The target is a thioredoxin-like fold domain-containing protein from Haladaptatus.

Target sequence: MYYWSDYQCPFCQKFEQNTFPKLLEDYVKPGKVRIVVLDKPYIGQASETAARMAKCVWRTVRDENPDAFRRWHSSMFDEQGKENSGWAQRSNLLEITDNVRGVDATAVESCMKQNRDAVIASIDADVKASEKNGLRGTPAFIIFDRESTKAGKIVGAQPYSLFKKGLSEDQ

Starting minibinder: MKKLLKKIKKALLELLEEAEDRDAKKVYVFLRRNENGITLIVIEDYDDSSDVDIEYGDSILYVEDFPFDDD

Predicted structure:
Amino acid sequence: MYYWSDYQCPFCQKFEQNTFPKLLEDYVKPGKVRIVVLDKPYIGQASETAARMAKCVWRTVRDENPDAFRRWHSSMFDEQGKENSGWAQRSNLLEITDNVRGVDATAVESCMKQNRDAVIASIDADVKASEKNGLRGTPAFIIFDRESTKAGKIVGAQPYSLFKKGLSEDQ
Amino acid sequence: MKKLLKKIKKALLELLEEAEDRDAKKVYVFLRRNENGITLIVIEDYDDSSDVDIEYGDSILYVEDFPFDDD
């Protein structure tokens, strides 16, 4: 399942708190679905800052401790404040990052400085893909089954039952 | 029908050119015919060898529908 988010989006927070924990238990942990998280920063400049940090968190953990990315991603939505209120300013995001077990905030900060252009290009590719897919907001999802070649799109913080229906048809 | 296939070819070539510009190492292409049209699916850099259940941003997916009634 491909999943586009904006760390400032209140509907993404709603999905992460109300629906995603049940998807993790029923589909992700059992190995029934694999999730690819993508960025769609559209609410404001702080959304782009958060997305840049997310790319660097993944770069620092993906080889040895990829579960730390999931903890970091969840912590961002746990700490989410009002859109463009300053909660997502760089210094506060680094503080959130420093509190996540298995993530090295110093390494993340270094990555954001040293890989700025590559990270921005990666975010732009994620956004362009969302636009080409006709996804206008966040959260947005595409479920793809490689055996059947069937694809389904879900837009918004939809209830668990809609995801269950889309994922169970792959069985 | 010939106009539909031309639109699909154009869309696929654009996606492959962008994948090359990003230096994608692997591209999967699927064409699914259904009752209402053809669906093009393009996937960049999906890591089939990974046991990671949640990954971030290394793969990109495109899904585009081309209905049979398209001029």

Every structure and every shift in binding described here is a computer prediction, not an experimental observation.

## Round 1: L15T and Y56R

Our first reference is the starting design. Binder Leu15, in the helix, only grazes target Lys132. Binder Tyr56 sits in a pocket lined by target Val37, Ala54, Lys55, Trp58 and Phe69, and hydrogen bonds to target Asp39.

Computed binding drops sharply, and the model cannot place the binder reliably. A flexible, charged arginine probably fills that largely greasy pocket poorly, though threonine may also weaken the helix.

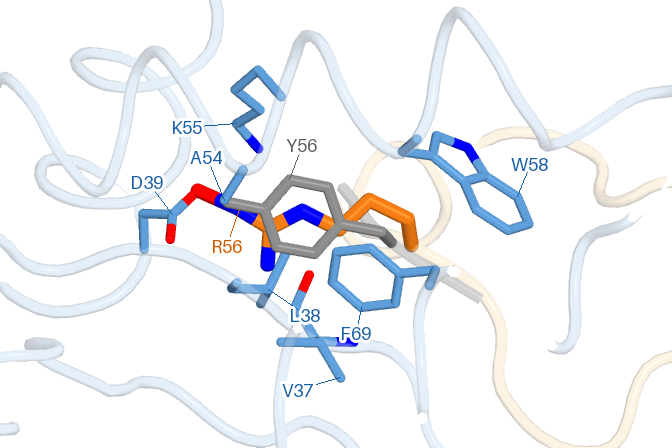
Y56R near target Asp39, Trp58 and Phe69, with the old side chain gray, the new one orange and the target's residues blue. In every panel, a dashed line is a polar contact in that particular model; the description keeps to bonds found in a majority of the models.

## Round 2: E55R and L61E

Binder Glu55 forms a salt bridge with target Arg34, while binder Leu61 rests against target Tyr2, Ile142 and Phe144.

The calculation strongly disfavors the pair and finds no trustworthy arrangement. Either change could be responsible: one puts a positive charge beside the target's arginine, and the other pushes a negative charge into a hydrophobic patch.

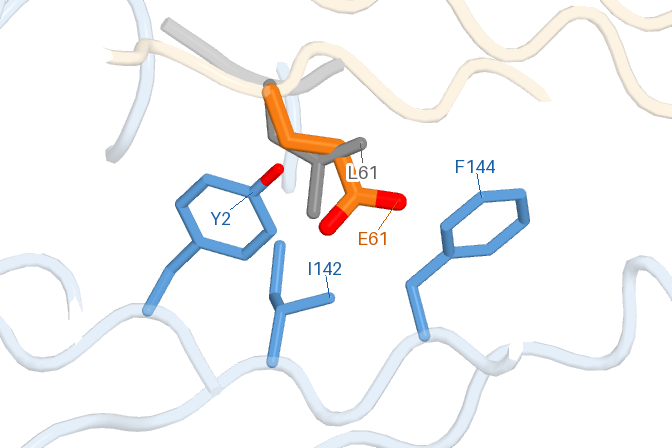
L61E beside target Tyr2, Ile142 and Phe144.

## Round 3: F30Y and R32N

On the binder's first strand, Phe30 touches target Phe144 and Thr149. Its neighbor Arg32 lies along target Thr149 and Lys150 and hydrogen bonds to the backbone of target Ser148.

Computed binding goes far down, leaving the binder's position uncertain. Perhaps the added hydroxyl is hard to accommodate, or asparagine suits the strand poorly.

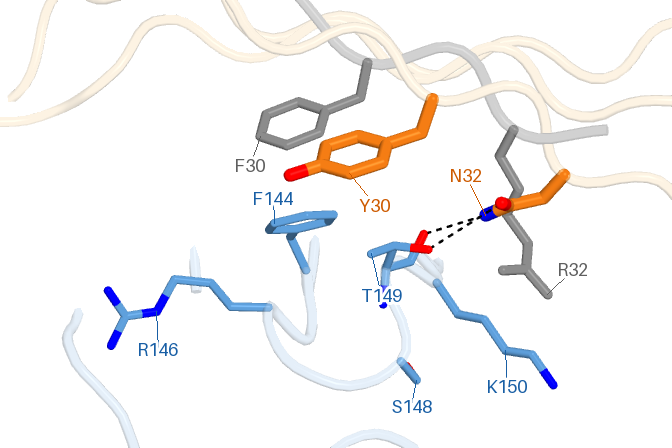
R32N and F30Y near target Phe144, Ser148, Thr149 and Lys150.

## Round 4: E55Y and S59I

Binder Glu55 pairs with target Arg34 and touches target Val36 and Trp58. Binder Ser59 hydrogen bonds to target Tyr2.

This variant is heavily disfavored by the calculation. Tyr55 keeps the backbone bonds to target Ile35 and Val37 but loses the salt bridge. Ile59 touches target Tyr2 and Val36 without a hydrogen bond, and binder Tyr46 lets go of target Arg34. The added greasy contact apparently cannot replace these polar interactions.

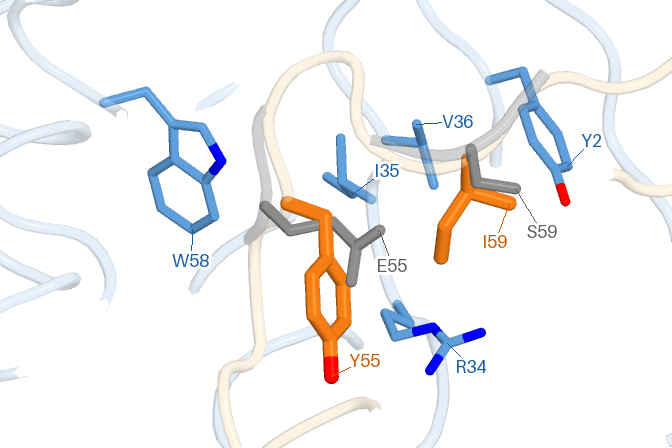
E55Y and S59I with target Tyr2, Arg34, Val36 and Trp58.

## Round 5: E18L and I60V

From the helix, binder Glu18 makes salt bridges to target Lys128 and Lys132. Binder Ile60 leans on target Ala125.

Computed binding goes down. Leu18 hardly reaches the lysines, although binder Glu14 picks up Lys132. Val60 shifts to target Ala129, and binder Ser59 sits less snugly against target Tyr2. The lost salt bridges are an obvious suspect, but the smaller valine could equally be the cause.

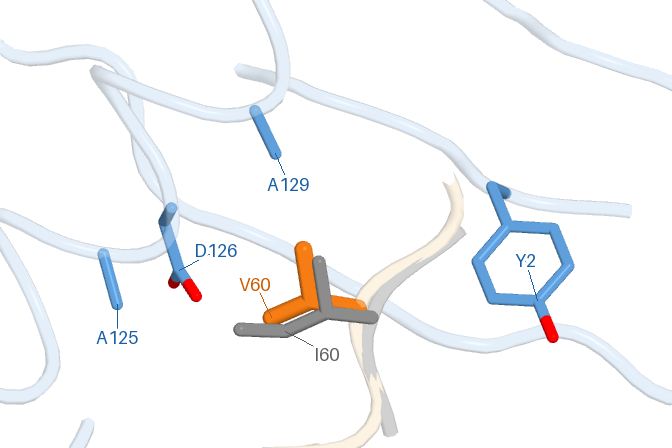
I60V near target Tyr2, Ala125 and Ala129.

## Round 6: E18Y and Y46Q

Binder Glu18 again starts out paired with target Lys128 and Lys132. Tyr46, in a binder loop, lies against target Arg34 and hydrogen bonds to it.

We get a steep fall in computed binding and no dependable structure. A bulky ring may fit badly by the lysines, or glutamine may unsettle the loop.

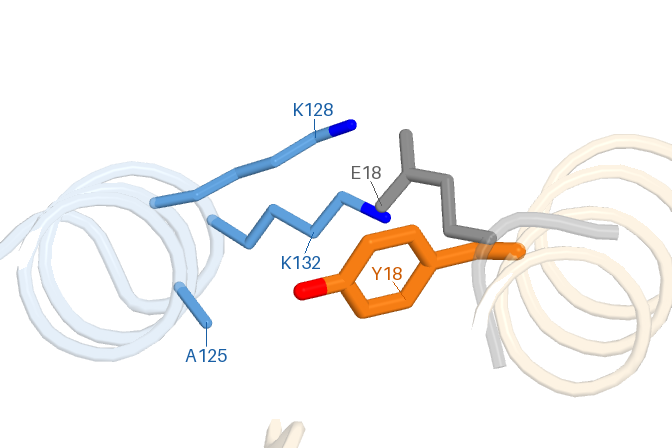
E18Y near target Ala125, Lys128 and Lys132.

## Round 7: E18K and D53M

Here the charge of binder Glu18, facing the target's lysines, is reversed. Binder Asp53 touches target Val28 and shares a backbone hydrogen bond with target Ile35.

Computed binding stays about level. Lys18 finds no lasting partner, Met53 lies against target Val28 and Lys29, and binder Tyr46 loses target Arg34. Unless methionine is compensating, neither the Glu18 salt bridges nor that Tyr46 contact is essential, which cautions us against blaming them for the earlier drops.

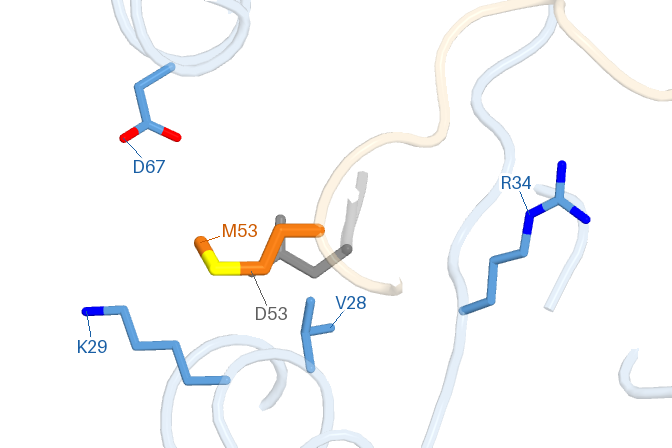
D53M near target Val28, Lys29, Arg34 and Asp67.

## Round 8: R22Y and Y56F

Binder Arg22 rests on target Ala125. Binder Tyr56 fills the pocket by target Trp58 and hydrogen bonds to target Asp39.

The calculation disfavors this by a wide margin and cannot settle on a complex. Phenylalanine keeps the ring but lacks the hydroxyl, so Asp39 may be left without a partner. The helix change could also contribute.

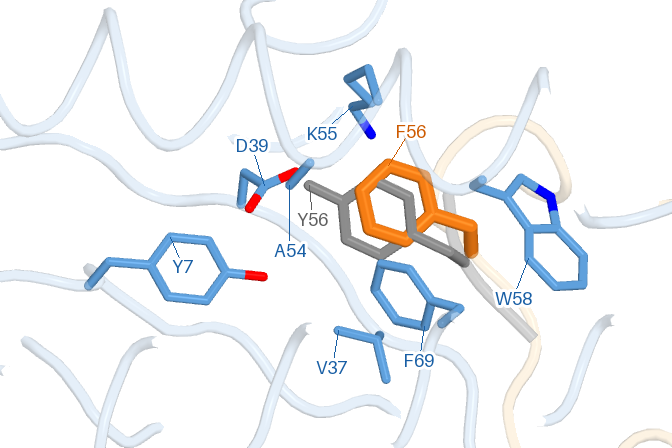
Y56F among target Val37, Asp39, Trp58 and Phe69.

## Round 9: L15I and L61Q

Binder Leu15 makes only glancing contact with target Lys132, whereas binder Leu61 covers target Tyr2, Ile142 and Phe144.

Down goes computed binding, a long way, with no reliable placement. As with glutamate, a polar group on this hydrophobic patch is a plausible cause, though isoleucine might disturb the helix.

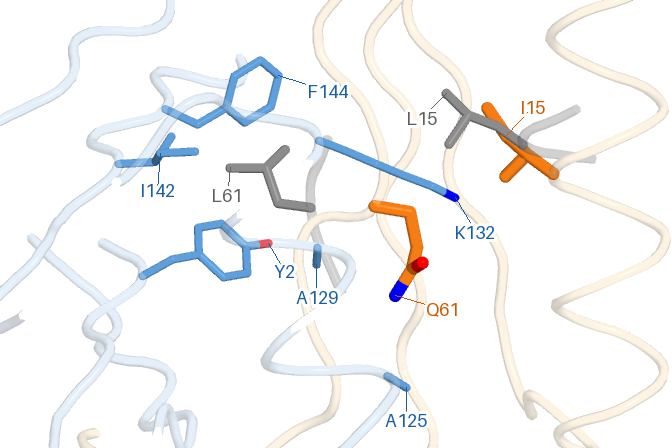
L61Q and L15I near target Tyr2, Lys132, Ile142 and Phe144.

## Round 10: V52W and L61M

Binder Val52, in a loop, touches target Pro66. Binder Leu61 sits on the patch around target Phe144.

The calculation has no real preference, so the reference stands. Met61 reproduces leucine's contacts, suggesting that another nonpolar side chain will serve. Trp52 reaches further, to target Trp58 and Arg62, but binder Ile54 slips off target Val28. The gains and losses may cancel.

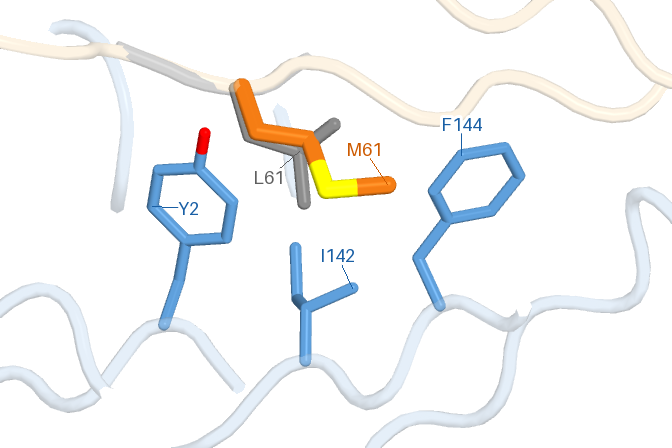
L61M against target Tyr2, Ile142 and Phe144.

## Round 11: Y56L and L61H

Binder Tyr56 occupies the pocket containing target Asp39, and binder Leu61 contacts target Tyr2, Ile142 and Phe144.

Computed binding falls a great deal, and the docking is uncertain. Leucine offers Asp39 no hydrogen bond, while histidine brings polarity to the greasy patch. Both are plausible liabilities.

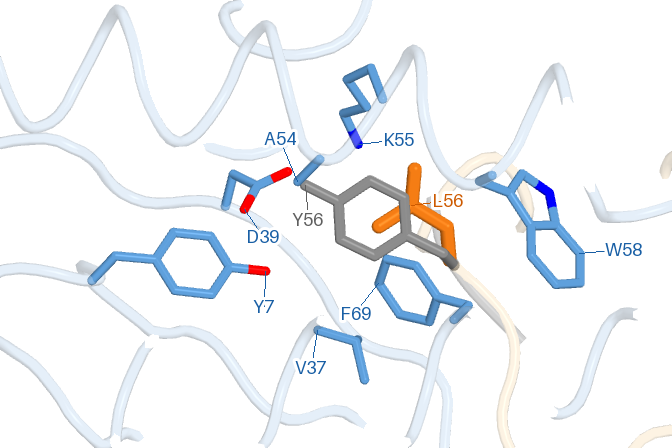
Y56L among target Val37, Asp39, Trp58 and Phe69.

## Round 12: I43T and Y46F

Ile43, on the binder's second strand, touches target Phe144. Binder Tyr46 hydrogen bonds to target Arg34.

The pair is strongly disfavored by the calculation, with no convincing complex. Since round 7 tolerates losing the Tyr46 bond, suspicion leans toward threonine, which offers Phe144 less hydrophobic surface.

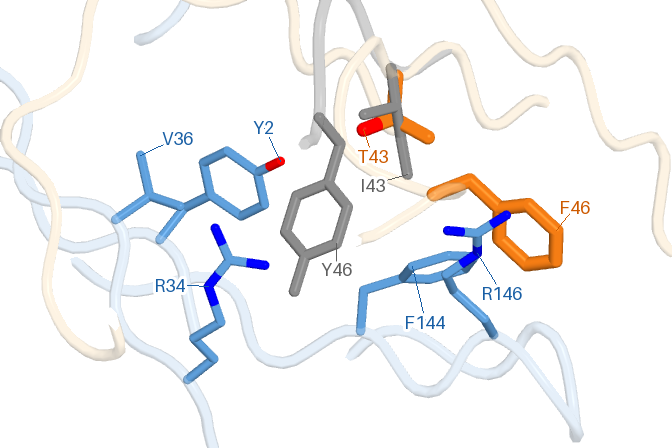
Y46F and I43T, with the variant laid onto the earlier design's pose, near target Tyr2, Arg34 and Phe144.

## Round 13: Y56H and L61A

Binder Tyr56 bonds to target Asp39 from within the pocket, and binder Leu61 spans target Tyr2, Ile142 and Phe144.

Computed binding goes up, and this design becomes the reference. His56 keeps the Asp39 bond, adds one to the backbone of target Val37, and touches target Leu38. Ala61 gives up Ile142 and Phe144 but retains Tyr2 and a backbone bond to target Asn133. Binder Val63 gains a backbone bond to target Lys153.

A compact polar ring seems to suit the pocket, and alanine may let its strand settle closer. We cannot divide the credit between them.

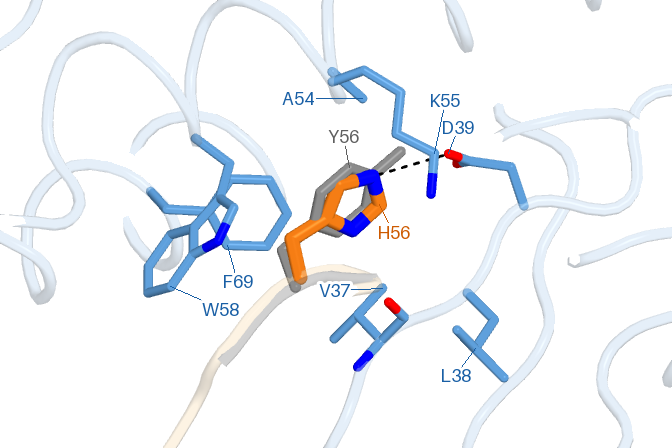
Y56H with target Val37, Leu38, Asp39, Trp58 and Phe69.

## Round 14: Y28D and D47E

In the new reference, binder Tyr28 just brushes target Arg146, and binder Asp47 makes a backbone hydrogen bond to target Arg34.

The calculation favors this pair, and we carry both changes forward as the reference. Asp28 forms a salt bridge with Arg146, and the longer Glu47 forms one with target Arg62. Matching acids to these arginines probably explains the gain, even though binder Lys26 now sits near the like-charged Arg146.

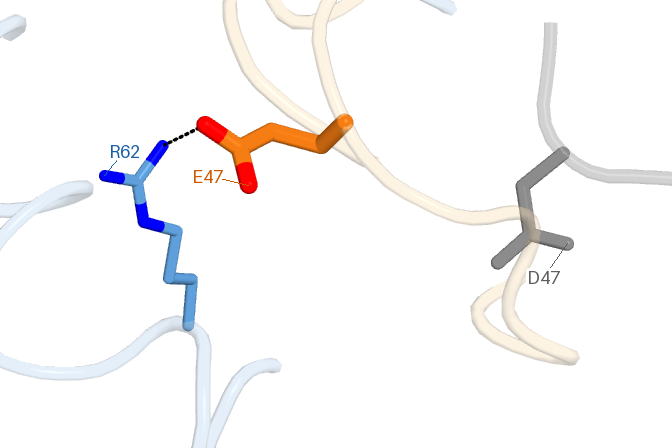
D47E and target Arg62, with the old binder laid onto the new pose.

## Round 15: R22D and F30I

Binder Arg22 contacts target Ala125, and binder Phe30 lies against target Phe144.

Computed binding declines. Asp22 holds no steady contact, and Ile30 leaves Phe144, only skimming target Arg146. Binder Arg32 swings toward the backbone of target Asp145 and Arg146. Both new side chains seem too short to do their predecessors' jobs.

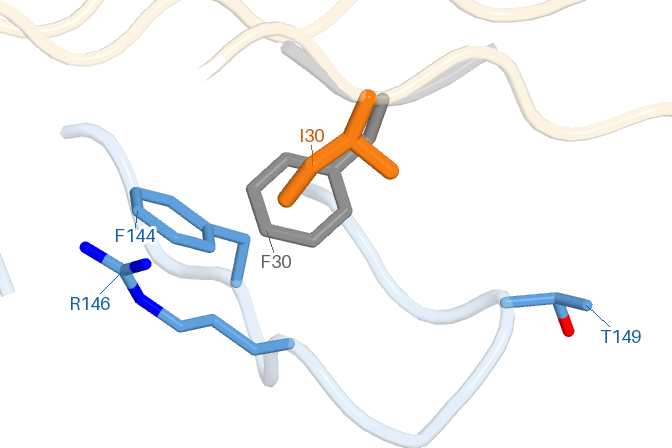
F30I near target Phe144, Arg146 and Thr149.

## Round 16: G57W and S59I

Binder Gly57 shares a backbone hydrogen bond with target Val37, and binder Ser59 hydrogen bonds to target Tyr2.

The result is a large drop in computed binding. Trp57 reaches target Trp58 and Arg62, but the Val37 bond is gone, as is the salt bridge from binder Glu47. Ile59 makes only faint contact. Tryptophan probably crowds the loop, although S59I has now appeared in both this steep drop and that of round 4.

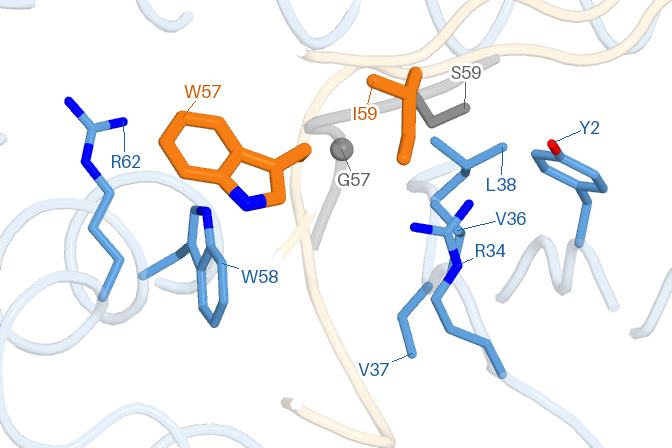
G57W and S59I near target Tyr2, Val37, Trp58 and Arg62.

## Round 17: D53L and H56Y

Binder Asp53 touches target Val28 and lies near the like-charged target Asp67. Binder His56 bonds to target Asp39 and the backbone of target Val37.

This variant is disfavored by the calculation. Leu53 keeps the Val28 contact and removes the repulsion. Tyr56 still bonds to Asp39 but lacks histidine's bond to Val37 and its contact with target Leu38. That supports a role for histidine in round 13, without isolating it.

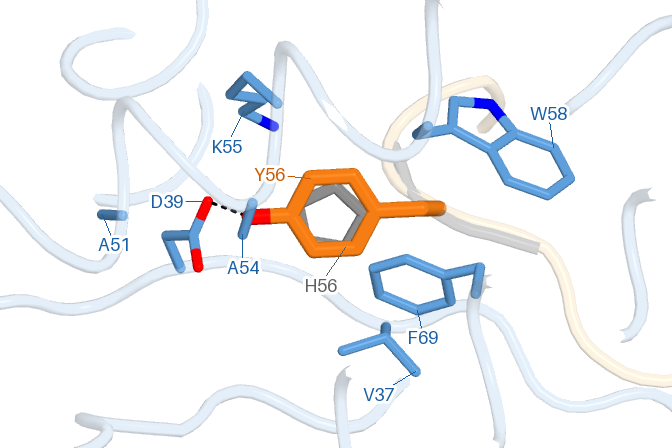
H56Y among target Val37, Asp39, Trp58 and Phe69.

## Round 18: R32V and I41V

Binder Arg32 hydrogen bonds to target Ser148 and Thr149, close to the positive target Lys150. Binder Ile41 touches target Phe144.

Computed binding is essentially unchanged, and we keep the reference. Val32 retains only Thr149, while Val41 still reaches Phe144. Relief from charge repulsion may offset the lost hydrogen bonds.

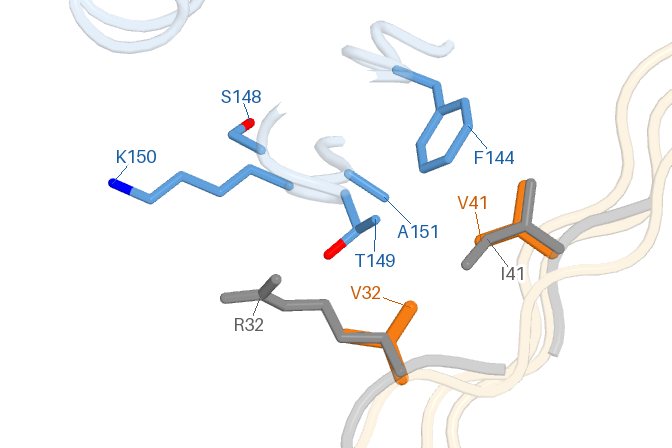
R32V and I41V near target Phe144, Ser148, Thr149 and Lys150.

## What the target wants

The best design comes from round 14 and carries Y28D, D47E, Y56H and L61A. Its computed binding is far above the starting design's, and the model is confident in the interface.

Final sequence: MKKLLKKIKKALLELLEEAEDRDAKKVDVFLRRNENGITLIVIEDYEDSSDVDIEHGDSIAYVEDFPFDDD

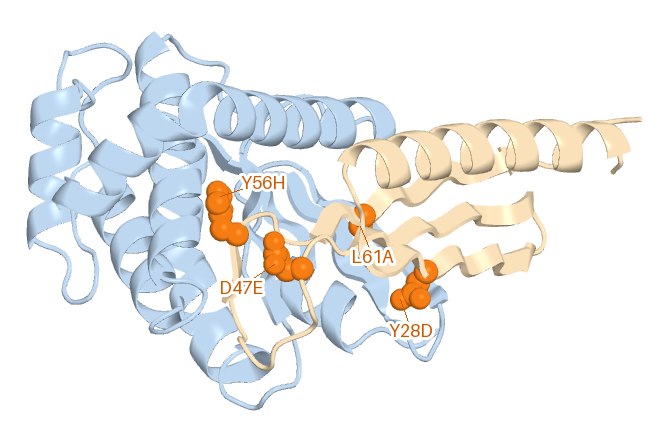
The whole final complex, with the target pale blue, the binder pale orange, and side chains that differ from the start as orange spheres.

Changes always come in pairs here, so the lessons for single positions are inferences. The predictions favor a binder whose residues 53 to 57 pair, backbone to backbone, with target Ile35 and Val37. They favor keeping Glu55 and Gly57 there, and filling the pocket from position 56 with a ring that can hydrogen bond to target Asp39. Histidine appears in the best design and tyrosine is workable, while variants with arginine, phenylalanine or leucine fare badly.

Around target Tyr2, Ile142 and Phe144, the predictions favor nonpolar binder residues: Phe30, Ile43, Val63, isoleucine or valine at 41, and alanine, leucine or methionine at 61. Binder Ser59 supplies a hydrogen bond to Tyr2. At the edges, acids at binder positions 28 and 47 complement target Arg146 and Arg62, while positions 18 and 32 tolerate some substitutions but apparently not others.

The calculation steers us away from polar side chains at binder positions 43 and 61, and from trading the hydrogen bonds at 57 and 59 for hydrophobic bulk.